Client: The target is the exoribonuclease phosphorolytic domain-containing protein from Agaricales.
Target sequence: MSRRDGRKNNDLRDLSVDFDDLARVDGSARFGFGPENLALASLSGPIEVRLSAENPSKATLDVHLRPLSNVSATESKSLASAIASALTPSLLLTQNPRTLVQLVVQALSLPPKAWKDGLTAAMINASTLAFLNAASIPMKGIVCAVTVGRLASSKQFIVDPSGEEAALLDAGGCFAFLFADGLDERAKCVWTNWRSFSGGFEEKDLVQARNVASESAREVWSKMKLCVNYREQPGLKAQAEKNDGPGEDSDDDKMII
Starting binder, a 63-residue minibinder: NRYVDELEAVVDGGITDEASRKAYKRLRQILDFVFTGSDSPDARRSRRLAARGDRLLAEYDRR

The two are predicted to dock like this:
């Protein structure tokens, strides 16, 4: 079976993963699925705030999306809430009571008008990487998100639908999975917005979509590890100085050619 | 691995101030992710350094 871009049903597009060294933030990262779903996340905090009755026992996570021309203010708030919901299970917020953590997320490419779930997944992935890069809030693990759609014609599930493929779907959504220490073989689904575009859906459809998404999210997790392993960290080079002749002593840590 | 070399430098220098504490925690979090499920020589070295570093961090945090 082939898609117009030559992918098999369970194939992801090429992933982009990068840590940025942005001034005035504690951590940042980019993540992208192909050319049309590239996101940048920037993390600041924890910083002390004046007393807040809602969170005397933990850090407050504020998520803000920068405006996009094809995303309304209401959509932006909904997406910010989704990102917060997907990430919160991965964070040990109780270790920084009465503080604020600010996460700013932006698209670096304009998403297809008809299909914004790909951007949602990219933003979640960029955000978890920004937390990893900052290390200012302890993490239980890494959140990896992917999208799944169901083709109206065949009822087959496809991973990481493109904007052109969105018109062919009768159901779809984004799934986020937490890959925690000791649980990396059976990642837990921590968030989804799976929905039918043409009416209701059966419970069997959600279960199948989640299973397909789980397998692809493990691929995202594995590729994130490879990309991070082969990056130099700009903020640490000042201490690494001349010993950058790569402390690598293992080909296991290198990208396969 | 550069991150493992940097971790070793931090651990060998000791965790004696907030800068070294932050550096240790950052490197530890990144390397725990990178080496999850790995038993490569770098992964094993990272885990040995982490055992030493966690003791130093605990001592620093008790002050």
């Amino acid at each position: 079976m082939s898609r117009r871009d030559g992918r098999k049903n369970n194939d992801l597009r090429d992933l982009s993963v990068d840590f940025d060294d942005l001034a005035r933030v504690d951590g940042s990262a980019r993540f992208g699925f192909g050319p049309e779903n590239l996101a940048l996340a920037s993390l600041s905090g924890p910083i002390e705030v004046r007393l807040s009755a809602e969170n005397p026992s933990k850090a407050t996570l504020d998520v803000h999306l920068r405006p996009l021309s094809n995303v309304s203010a209401t959509e932006s708030k909904s997406l910010a809430s989704a990102i917060a919901s997907a990430l919160t299970p991965s964070l040990l917020l109780t270790q920084n009571p009465r503080t604020l953590v600010q996460l700013v997320v932006q698209a670096l490419s304009l998403p297809p008008k008809a299909w914004k779930d790909g951007l949602t997944a990219a933003m979640i992935n960029a955000s978890t990487l920004a937390f990893l890069n900052a290390a200012s809030i302890p993490m239980k693990g890494i959140v990896c998100a992917v999208t799944v759609g169901r083709l109206a014609s065949s009822k087959q599930f496809i991973v990481d639908p493109s904007g052109e493929e969105a018109a062919l779907l009768d159901a779809g959504g984004c799934f986020a999975f937490l890959f925690a220490d000791g649980l990396d073989e059976r990642a837990k689904c921590v968030w989804t917005n799976w929905r039918s575009f043409s009416g209701g859906f059966e419970e069997k459809d959600l279960v199948q979509a989640r299973n397909v998404a789980s397998e692809s999210a493990r691929e995202v997790w594995s590729k994130m590890k490879l990309c991070v392993n082969y990056r130099e960290q700009p903020g640490l080079k000042a201490q690494a100085e001349k010993n950058d002749g790569p402390g690598e002593d293992s080909d296991d840590d290198k990208m396969i050619i | 691995n550069r991150y493992v070399d940097e971790l070793e430098a931090v651990v060998d220098g000791g965790i004696t101030d907030e800068a070294s504490r932050k550096a240790y925690k950052r490197l530890r979090q990144i390397l725990d992710f990178v080496f999850t499920g790995s038993d490569s020589p770098d992964a094993r070295r990272s885990r040995r350094l982490a055992a030493r570093g966690d003791r130093l961090l605990a001592e620093y945090d008790r002050r």
Every structure and every binding outcome here is a computer prediction, not a measurement. The first candidate carries D5A, Q29R, V34T and F35R. What do the old residues do?

Consultant: Q29, on the binder's second helix, matters most on paper. Its side chain hydrogen-bonds to the backbone of target F131 and L132 and lies against L132, A135 and M139. V34, further along that helix, rests on target V228 and N229. D5, on helix 1, and F35 have no lasting contact.

Client: And the outcome?

Consultant: It is a far poorer predicted binder, so the starting design remains the incumbent. The model no longer places the binder with confidence, so no new contacts can be read. One plausible factor is that Q29R swaps a neutral amide for a positive charge, but four substitutions came together and none can be singled out.

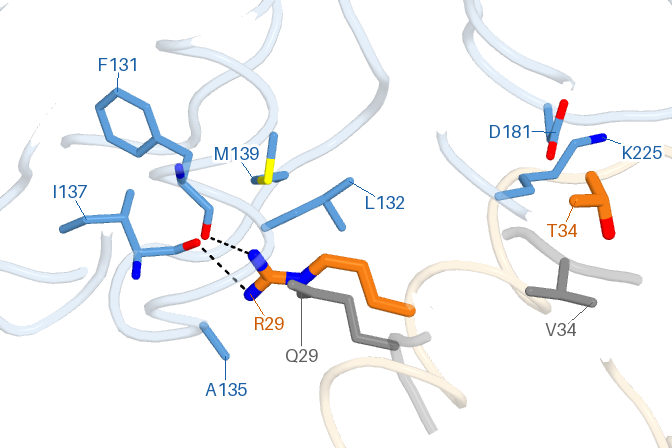
Q29R and V34T in close-up, with the old side chains in gray, the new ones in orange and target residues including F131, L132, A135 and M139 in blue. Dashes in these pictures mark polar contacts in a single prediction; some don't hold up in repeat predictions, and the text doesn't count them.

Client: Now R26N, Q29D, F35M and D42A, on the same starting design. R26 is on helix 2, where its side chain hydrogen-bonds to the backbone of target N133 and lies against N133 and A135. Q29 has the contacts you just gave, and F35 and D42, the latter on helix 3, touch nothing steadily. Does this candidate hold up?

Consultant: No, its predicted binding is far poorer, and the incumbent is unchanged. Again the model finds no placement it trusts. R26N and Q29D both shorten side chains that reach the target's backbone, which may be part of the trouble, though the four changes cannot be separated.

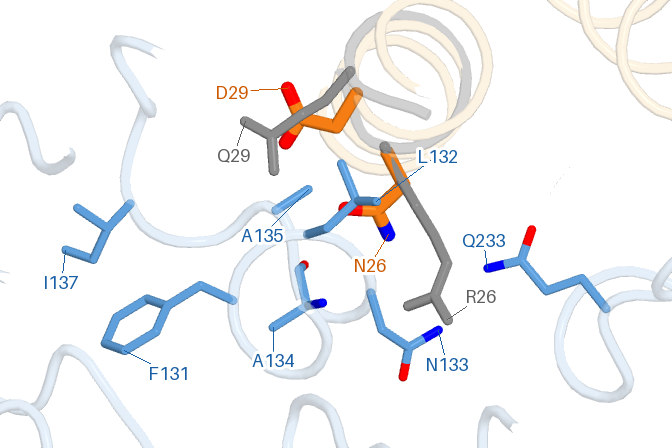
R26N and Q29D, with the variant laid onto the earlier design's pose, near target residues F131, L132, N133 and A135.

Client: What about a single substitution, E6L? E6 sits on helix 1 with no steady partner on the target.

Consultant: The candidate is on a par with the incumbent as a predicted binder, so it is not carried forward. The binder shifts a little: L6 now rests on target A240, as does the binder's A9, while Y3 hydrogen-bonds to the backbone of V228 and leans on N229. In exchange, V34 lets go of V228. Those gains and losses may roughly cancel.

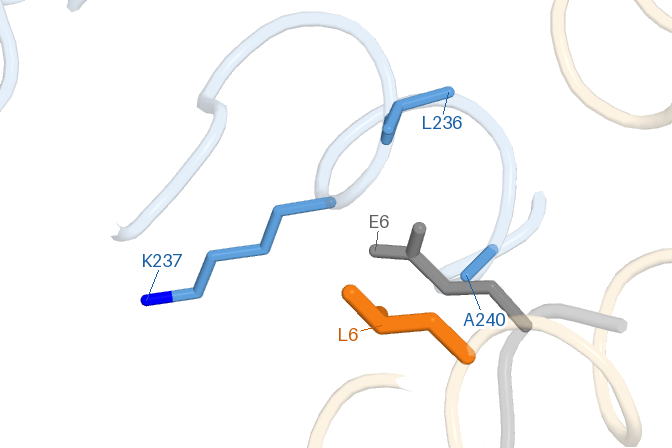
E6L in close-up, with target residues L236, K237 and A240.

Client: Y3F, then, also alone. In the incumbent, Y3 on helix 1 only grazes target V228 and R231.

Consultant: There is no real difference in predicted binding, and the incumbent stays. After a small shift in the pose, F3 settles against V228. The substitution removes just a hydroxyl, which probably contributed little here.

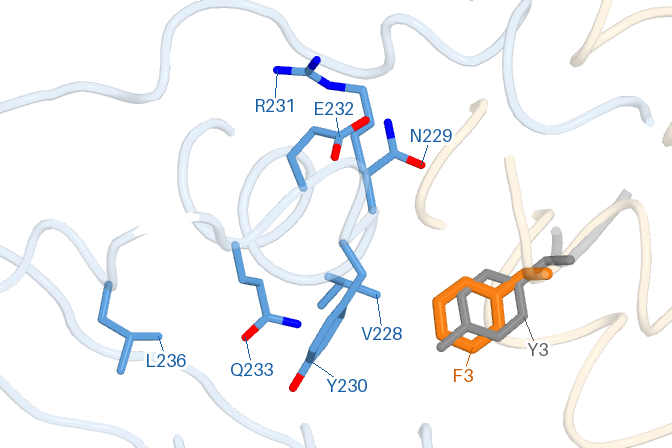
Y3F in close-up, with target residues including V228, N229, R231 and E232.

Client: The next candidate combines D5F, Q29F, F33Y and S40N. What does F33 do before the change?

Consultant: F33 is on helix 2, buried among target L132, I142, W221, M224, K225 and V228. Q29 keeps its backbone hydrogen bonds to F131 and L132, while D5 and the loop residue S40 have no stable contact. With all four replaced, the design becomes a far poorer predicted binder, and the incumbent holds. The predicted complex loses its definition. F33Y brings a polar hydroxyl into a largely nonpolar pocket, a possible cause, but Q29F changes a key position at the same time.

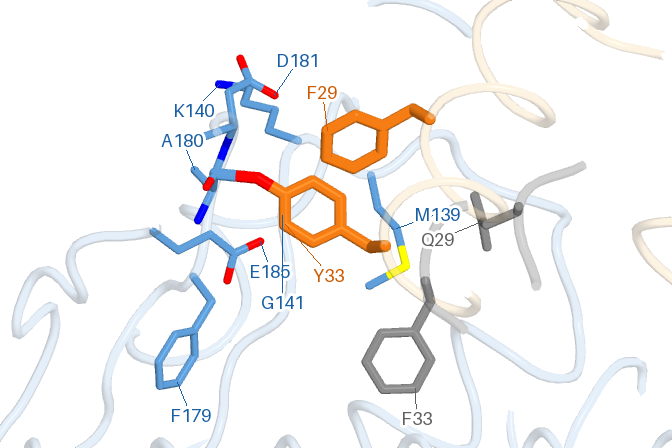
F33Y and Q29F in close-up, with target residues including M139, F179, A180 and D181.

Client: Try N1Q with E6Q. N1, in the loop at the start of the chain, hydrogen-bonds to target N229, and E6 still has no steady contact.

Consultant: This pair is a better predicted binder and becomes the incumbent, so Q1 and Q6 are carried forward. The pose moves. Q1 now skims target E232 and Q233, and Q6 just reaches E232. Such light contacts do not explain the gain, and the pair alone cannot show which substitution matters.

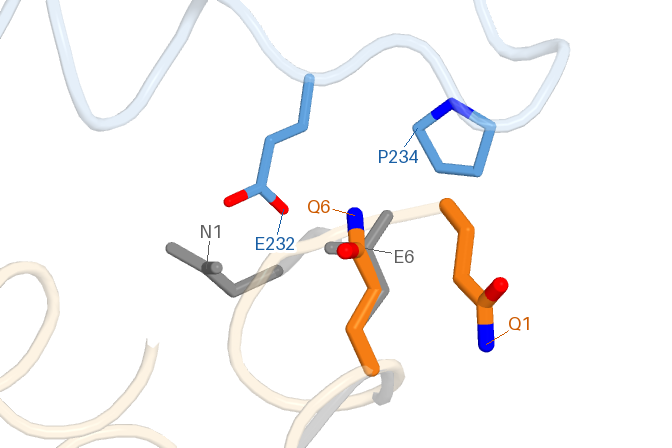
N1Q and E6Q, with the old binder laid onto the new pose, near target residues E232 and P234.

Client: On that new incumbent, consider R2Q, R26L, I30S and G37L. Have the contacts changed?

Consultant: Yes. R26 now also forms a salt bridge with target D21, alongside its hydrogen bond to the backbone of N133 and its packing there. I30, on helix 2, rests on target F19. The loop residue G37 only brushes L183, and R2 has no steady contact. The candidate is a far poorer predicted binder, so the incumbent stands. No reliable placement emerges. R26L gives up both charge and hydrogen-bonding ability, a likely handicap, but its share of the loss is unknown.

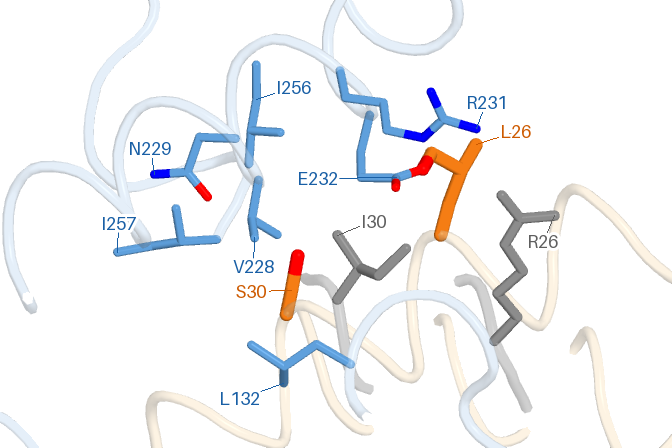
I30S and R26L in close-up, with target residues including L132, V228, N229 and R231.

Client: And Y3E, R26Q, F33Y and T36P together? Y3 now lies against target E232. R26 holds D21 and N133, and F33 fills the pocket of L132, I142, W221, M224 and K225. T36, in the loop after helix 2, rests on W221 and makes a backbone hydrogen bond to K225.

Consultant: Predicted binding drops a long way, and the incumbent is kept. The model cannot settle on an interface. Y3E sets a negative charge where the old side chain lay beside the target's own acidic E232, so repulsion is one possible contributor among four changes.

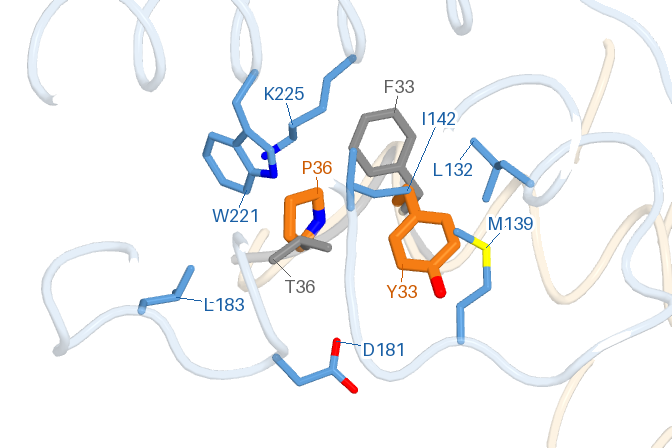
F33Y and T36P, with the variant laid onto the earlier design's pose, near target residues L132, I142, W221 and K225.

Client: Here is a cleaner test: I30M alone. I30 touches only F19.

Consultant: I30M makes a poorer predicted binder, and I30 stays in the incumbent. Yet M30 touches more of the target than isoleucine did: F19, L132, N133 and V228. The contacts therefore do not explain the loss; they only warn that more of them need not mean better predicted binding.

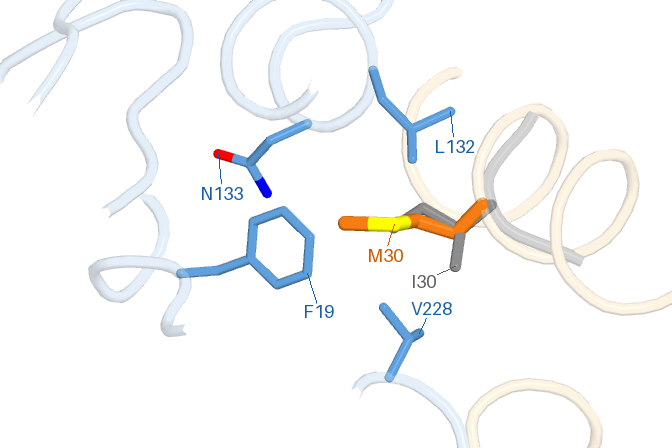
I30M in close-up, with target residues F19, L132, N133 and V228.

Client: R26H, also alone, against the salt bridge to D21 and the hold on N133?

Consultant: That is a poorer predicted binder too, so R26 is retained. H26 keeps the hydrogen bond to the backbone of N133 but rests on A135 instead of N133, and the salt bridge to D21 is gone. Elsewhere, F33 picks up V228. Losing arginine's full positive charge near D21 is the likely reason.

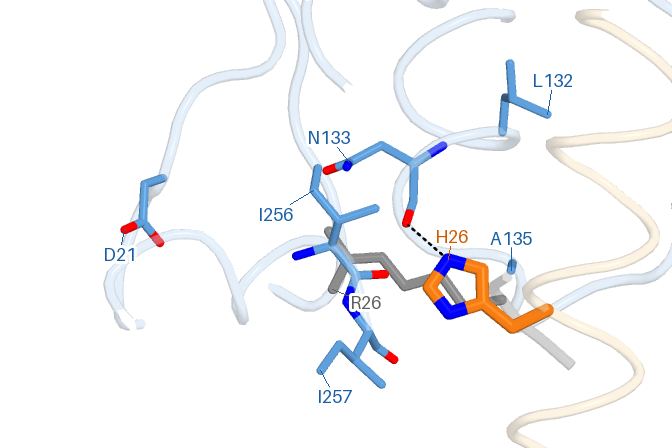
R26H in close-up, with target residues including D21, L132, N133 and A135.

Client: Now K25Y and Q29L. K25, on helix 2, barely meets target A135, while Q29 still hydrogen-bonds to the backbone of F131 and L132 and packs against L132, A135 and M139.

Consultant: The pair is a far poorer predicted binder, and the incumbent does not change. Confidence in the docked arrangement disappears. Leucine cannot make glutamine's side-chain hydrogen bonds, which may well count, although K25Y is present too.

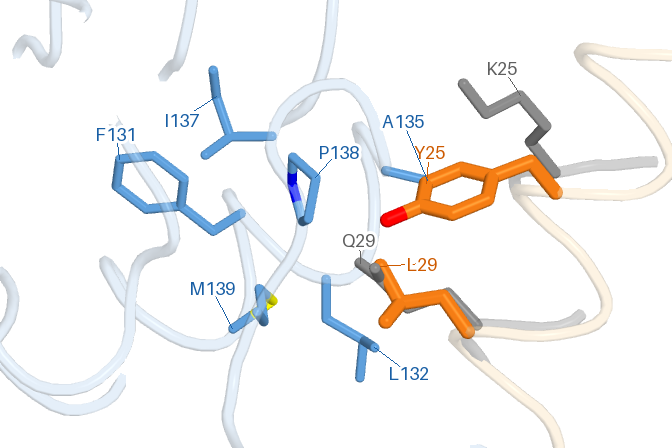
Q29L and K25Y in close-up, with target residues including F131, L132, A135 and M139.

Client: Next come Y3D, R26K, I30V and F33L. The old residues touch E232, then D21 and N133, then F19, and finally the pocket around W221. Are these milder swaps tolerated?

Consultant: Not together: this is a far poorer predicted binder, and the incumbent remains. The model offers no trustworthy complex. F33L removes an aromatic ring from the pocket, a reasonable suspect, but the result says nothing separate about R26K or I30V.

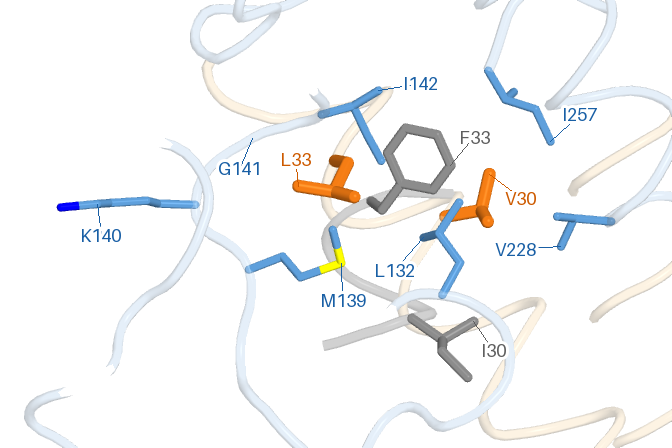
F33L and I30V in close-up, with target residues including L132, M139, I142 and V228.

Client: What if Q1N and Q6E restore the starting residues, with I30M and T36S added? Q1 and Q6 make only light contacts around E232, I30 rests on F19, and T36 sits on W221 with its backbone bonded to K225.

Consultant: The combination is a far poorer predicted binder, so none of it is adopted. The pose shifts but can still be read. N1 grazes N229, E6 touches nothing steadily, and M30 meets F19, L132 and N133. S36 keeps the backbone bond to K225 and adds a hydrogen bond to D181, but loses its packing on W221. F33 gains V228. Serine's smaller nonpolar surface may hurt beside W221, while I30M is already unfavorable by itself.

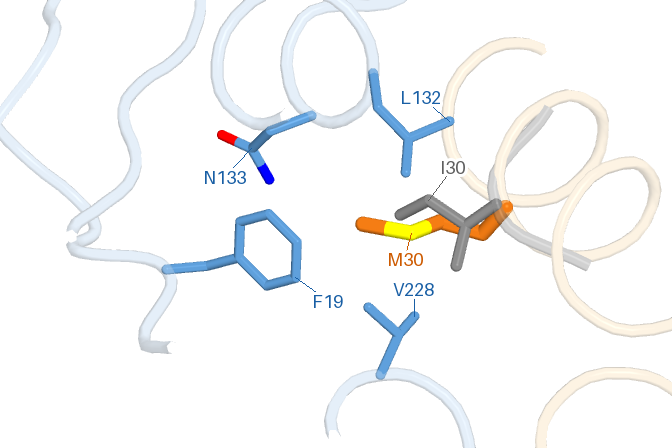
I30M in close-up within the four-substitution candidate, with target residues F19, L132, N133 and V228.

Client: Then isolate Q1N. Q1 only skims E232 and Q233.

Consultant: Alone, Q1N gives a poorer predicted binder, and Q1 stays. N1 does hydrogen-bond to target N229, but I30 loses its contact with F19. Asparagine's shorter side chain may suit this edge less well. The result supports glutamine at position 1 without settling what Q6 adds.

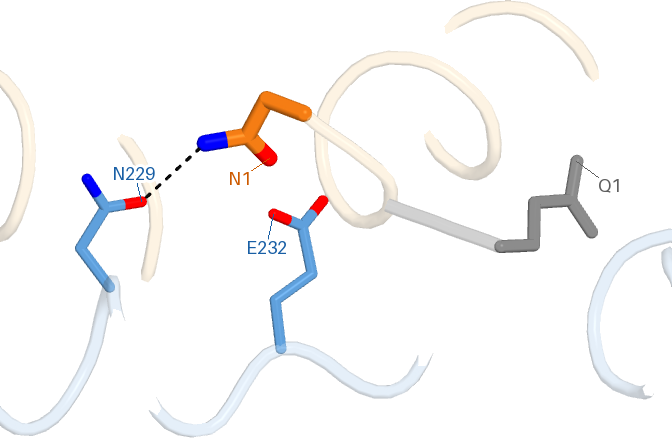
Q1N, with the old binder laid onto the new pose, near target residues N229 and E232.

Client: Y3L as a single substitution? Y3 lies against E232 in the incumbent.

Consultant: It is a better predicted binder, and L3 joins Q1 and Q6 in the new incumbent. The pose adjusts: L3 rests on target N229 rather than E232, and I30 adds L132, though V34 loses V228. A compact, nonpolar side chain may fit this spot better than a large aromatic one.

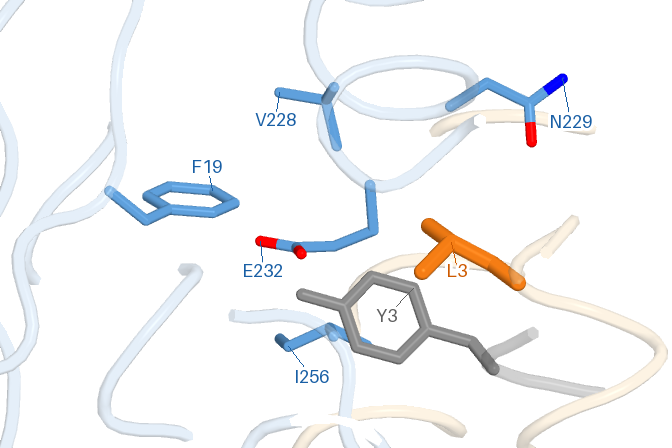
Y3L in close-up, with target residues including F19, V228, N229 and E232.

Client: Could a charge do more there? The candidate is L3R with Q1N, Q6R and T36S. L3 rests on N229, Q1 skims Q233 and D253, Q6 skims E232, and T36 has W221 and K225.

Consultant: Its predicted binding is far poorer, so L3 and its companions stay. On paper the new contacts look rich. R3 forms a salt bridge with E232, packs against it, and hydrogen-bonds to the backbone of V228. N1 hydrogen-bonds to N229, R6 still only skims E232, and S36 bonds to K225 through both backbone and side chain. But S36 loses W221, and the binder has shifted. Q1N is already unfavorable alone, which may explain part of the drop.

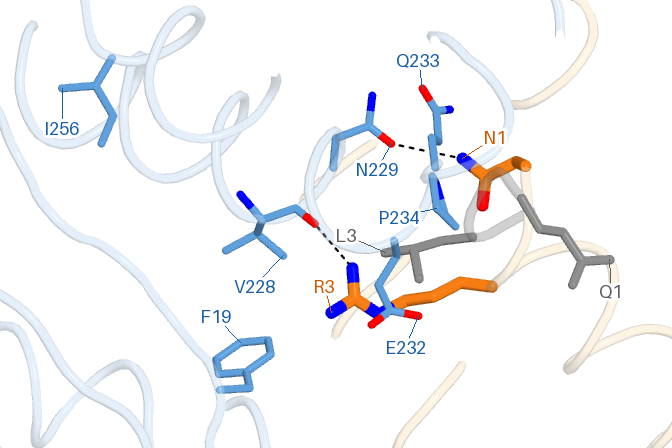
L3R and Q1N in close-up, with target residues including V228, N229, E232 and Q233.

Client: L3R again, now with K22I, Q29K and L31Y. On helix 2, K22 glances off target V25 and D26, and L31 off N229. L3 and Q29 keep their established contacts.

Consultant: This too is a far poorer predicted binder, and the incumbent is untouched. No dependable pose survives. Q29K replaces the neutral amide with a positive charge, a plausible weakness, but the design cannot tell us how much each substitution costs.

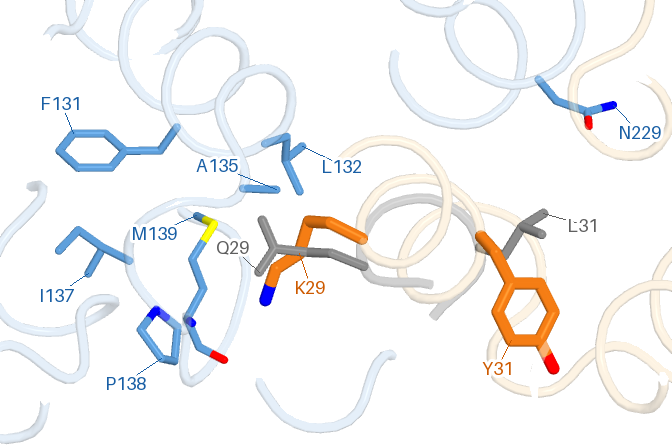
Q29K and L31Y in close-up, with target residues including F131, L132, A135 and N229.

Client: Take L27N, I30Y, D32E and T36V. L27 and D32, both on helix 2, have no steady contact. I30 touches F19, L132 and V228, and T36 has its packing on W221 and backbone bond to K225.

Consultant: Together they make a better predicted binder, and all four enter the incumbent. Y30 rests on L132, N133, V228 and R231 and hydrogen-bonds to N133. N27 hydrogen-bonds to R231, V36 lies against D181 and W221, and E32 still has no steady contact. The shifted pose also brings R2 onto Y230 and pairs the backbones of Q1 with R231 and L3 with N229. Tyrosine's mix of aromatic surface and polar hydroxyl plausibly suits this mixed patch, but the gain belongs to the group.

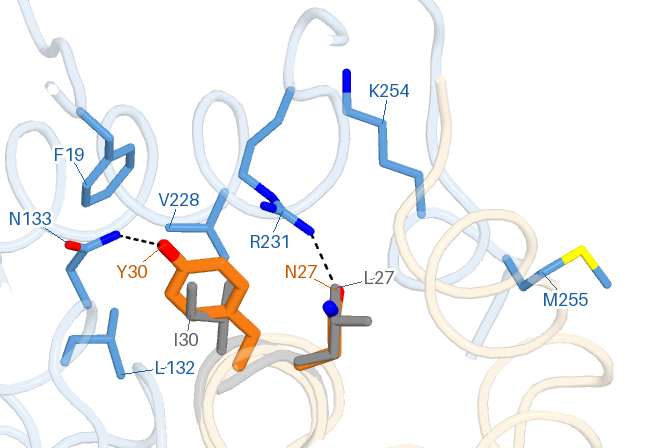
I30Y and L27N in close-up, with target residues including L132, N133, V228 and R231.

Client: Which design is the overall best?

Consultant: It is this incumbent, with N1Q, Y3L, E6Q, L27N, I30Y, D32E and T36V. It is a far better predicted binder than the starting design, and its interface is predicted with confidence.
Final binder: QRLVDQLEAVVDGGITDEASRKAYKRNRQYLEFVFVGSDSPDARRSRRLAARGDRLLAEYDRR

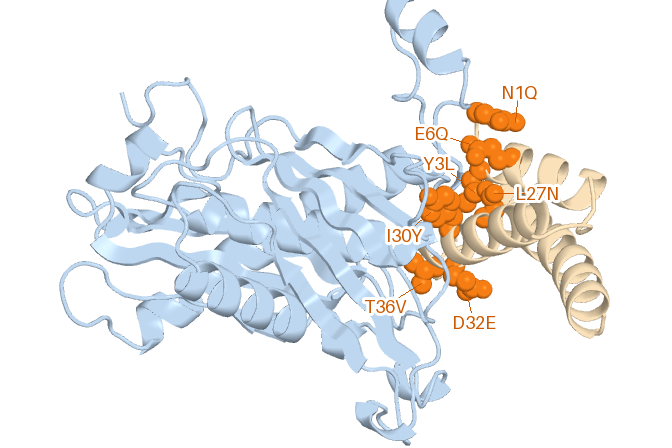
The whole final complex, with the target in pale blue, the binder in pale orange and the side chains that differ from the start as orange spheres.

Client: What does this target want from a binder?

Consultant: The predictions favor a second helix that combines a nonpolar core with precise polar contacts. At position 33, they favor phenylalanine among L132, I142, W221, M224, K225 and V228. Tyrosine and leucine appear only in failed combinations, so avoiding them is sensible but unproven. At 29, a neutral side chain that can hydrogen-bond to the backbone of F131 and L132 looks right. Arginine, aspartate, phenylalanine, leucine and lysine all accompany large losses, though never alone.

Client: And around those two?

Consultant: Keep arginine at 26, where histidine alone is poorer. Its bond to the backbone of N133 persists in the final design, although the D21 salt bridge is no longer listed. At 30, avoid methionine, which is poorer alone; tyrosine is promising but arrived with three other changes. The same caution applies to asparagine at 27, which reaches R231, and valine at 36, which offers W221 a nonpolar side chain. Serine and proline at 36 appear only in losing groups.

Client: What about the first helix and the loop before it?

Consultant: Favor glutamine at 1, since asparagine alone is poorer; in the final design Q1 hydrogen-bonds to Q233. Favor leucine at 3, beside N229. Aspartate, glutamate and arginine there occur only in failed combinations, so charge is a risk rather than a proven fault. Position 6 is less certain: leucine changes little, and glutamine improves the design only alongside N1Q, though Q6 finally hydrogen-bonds to R231. Above all, do not simply count contacts: I30M and Q1N both gain some and are still poorer predicted binders.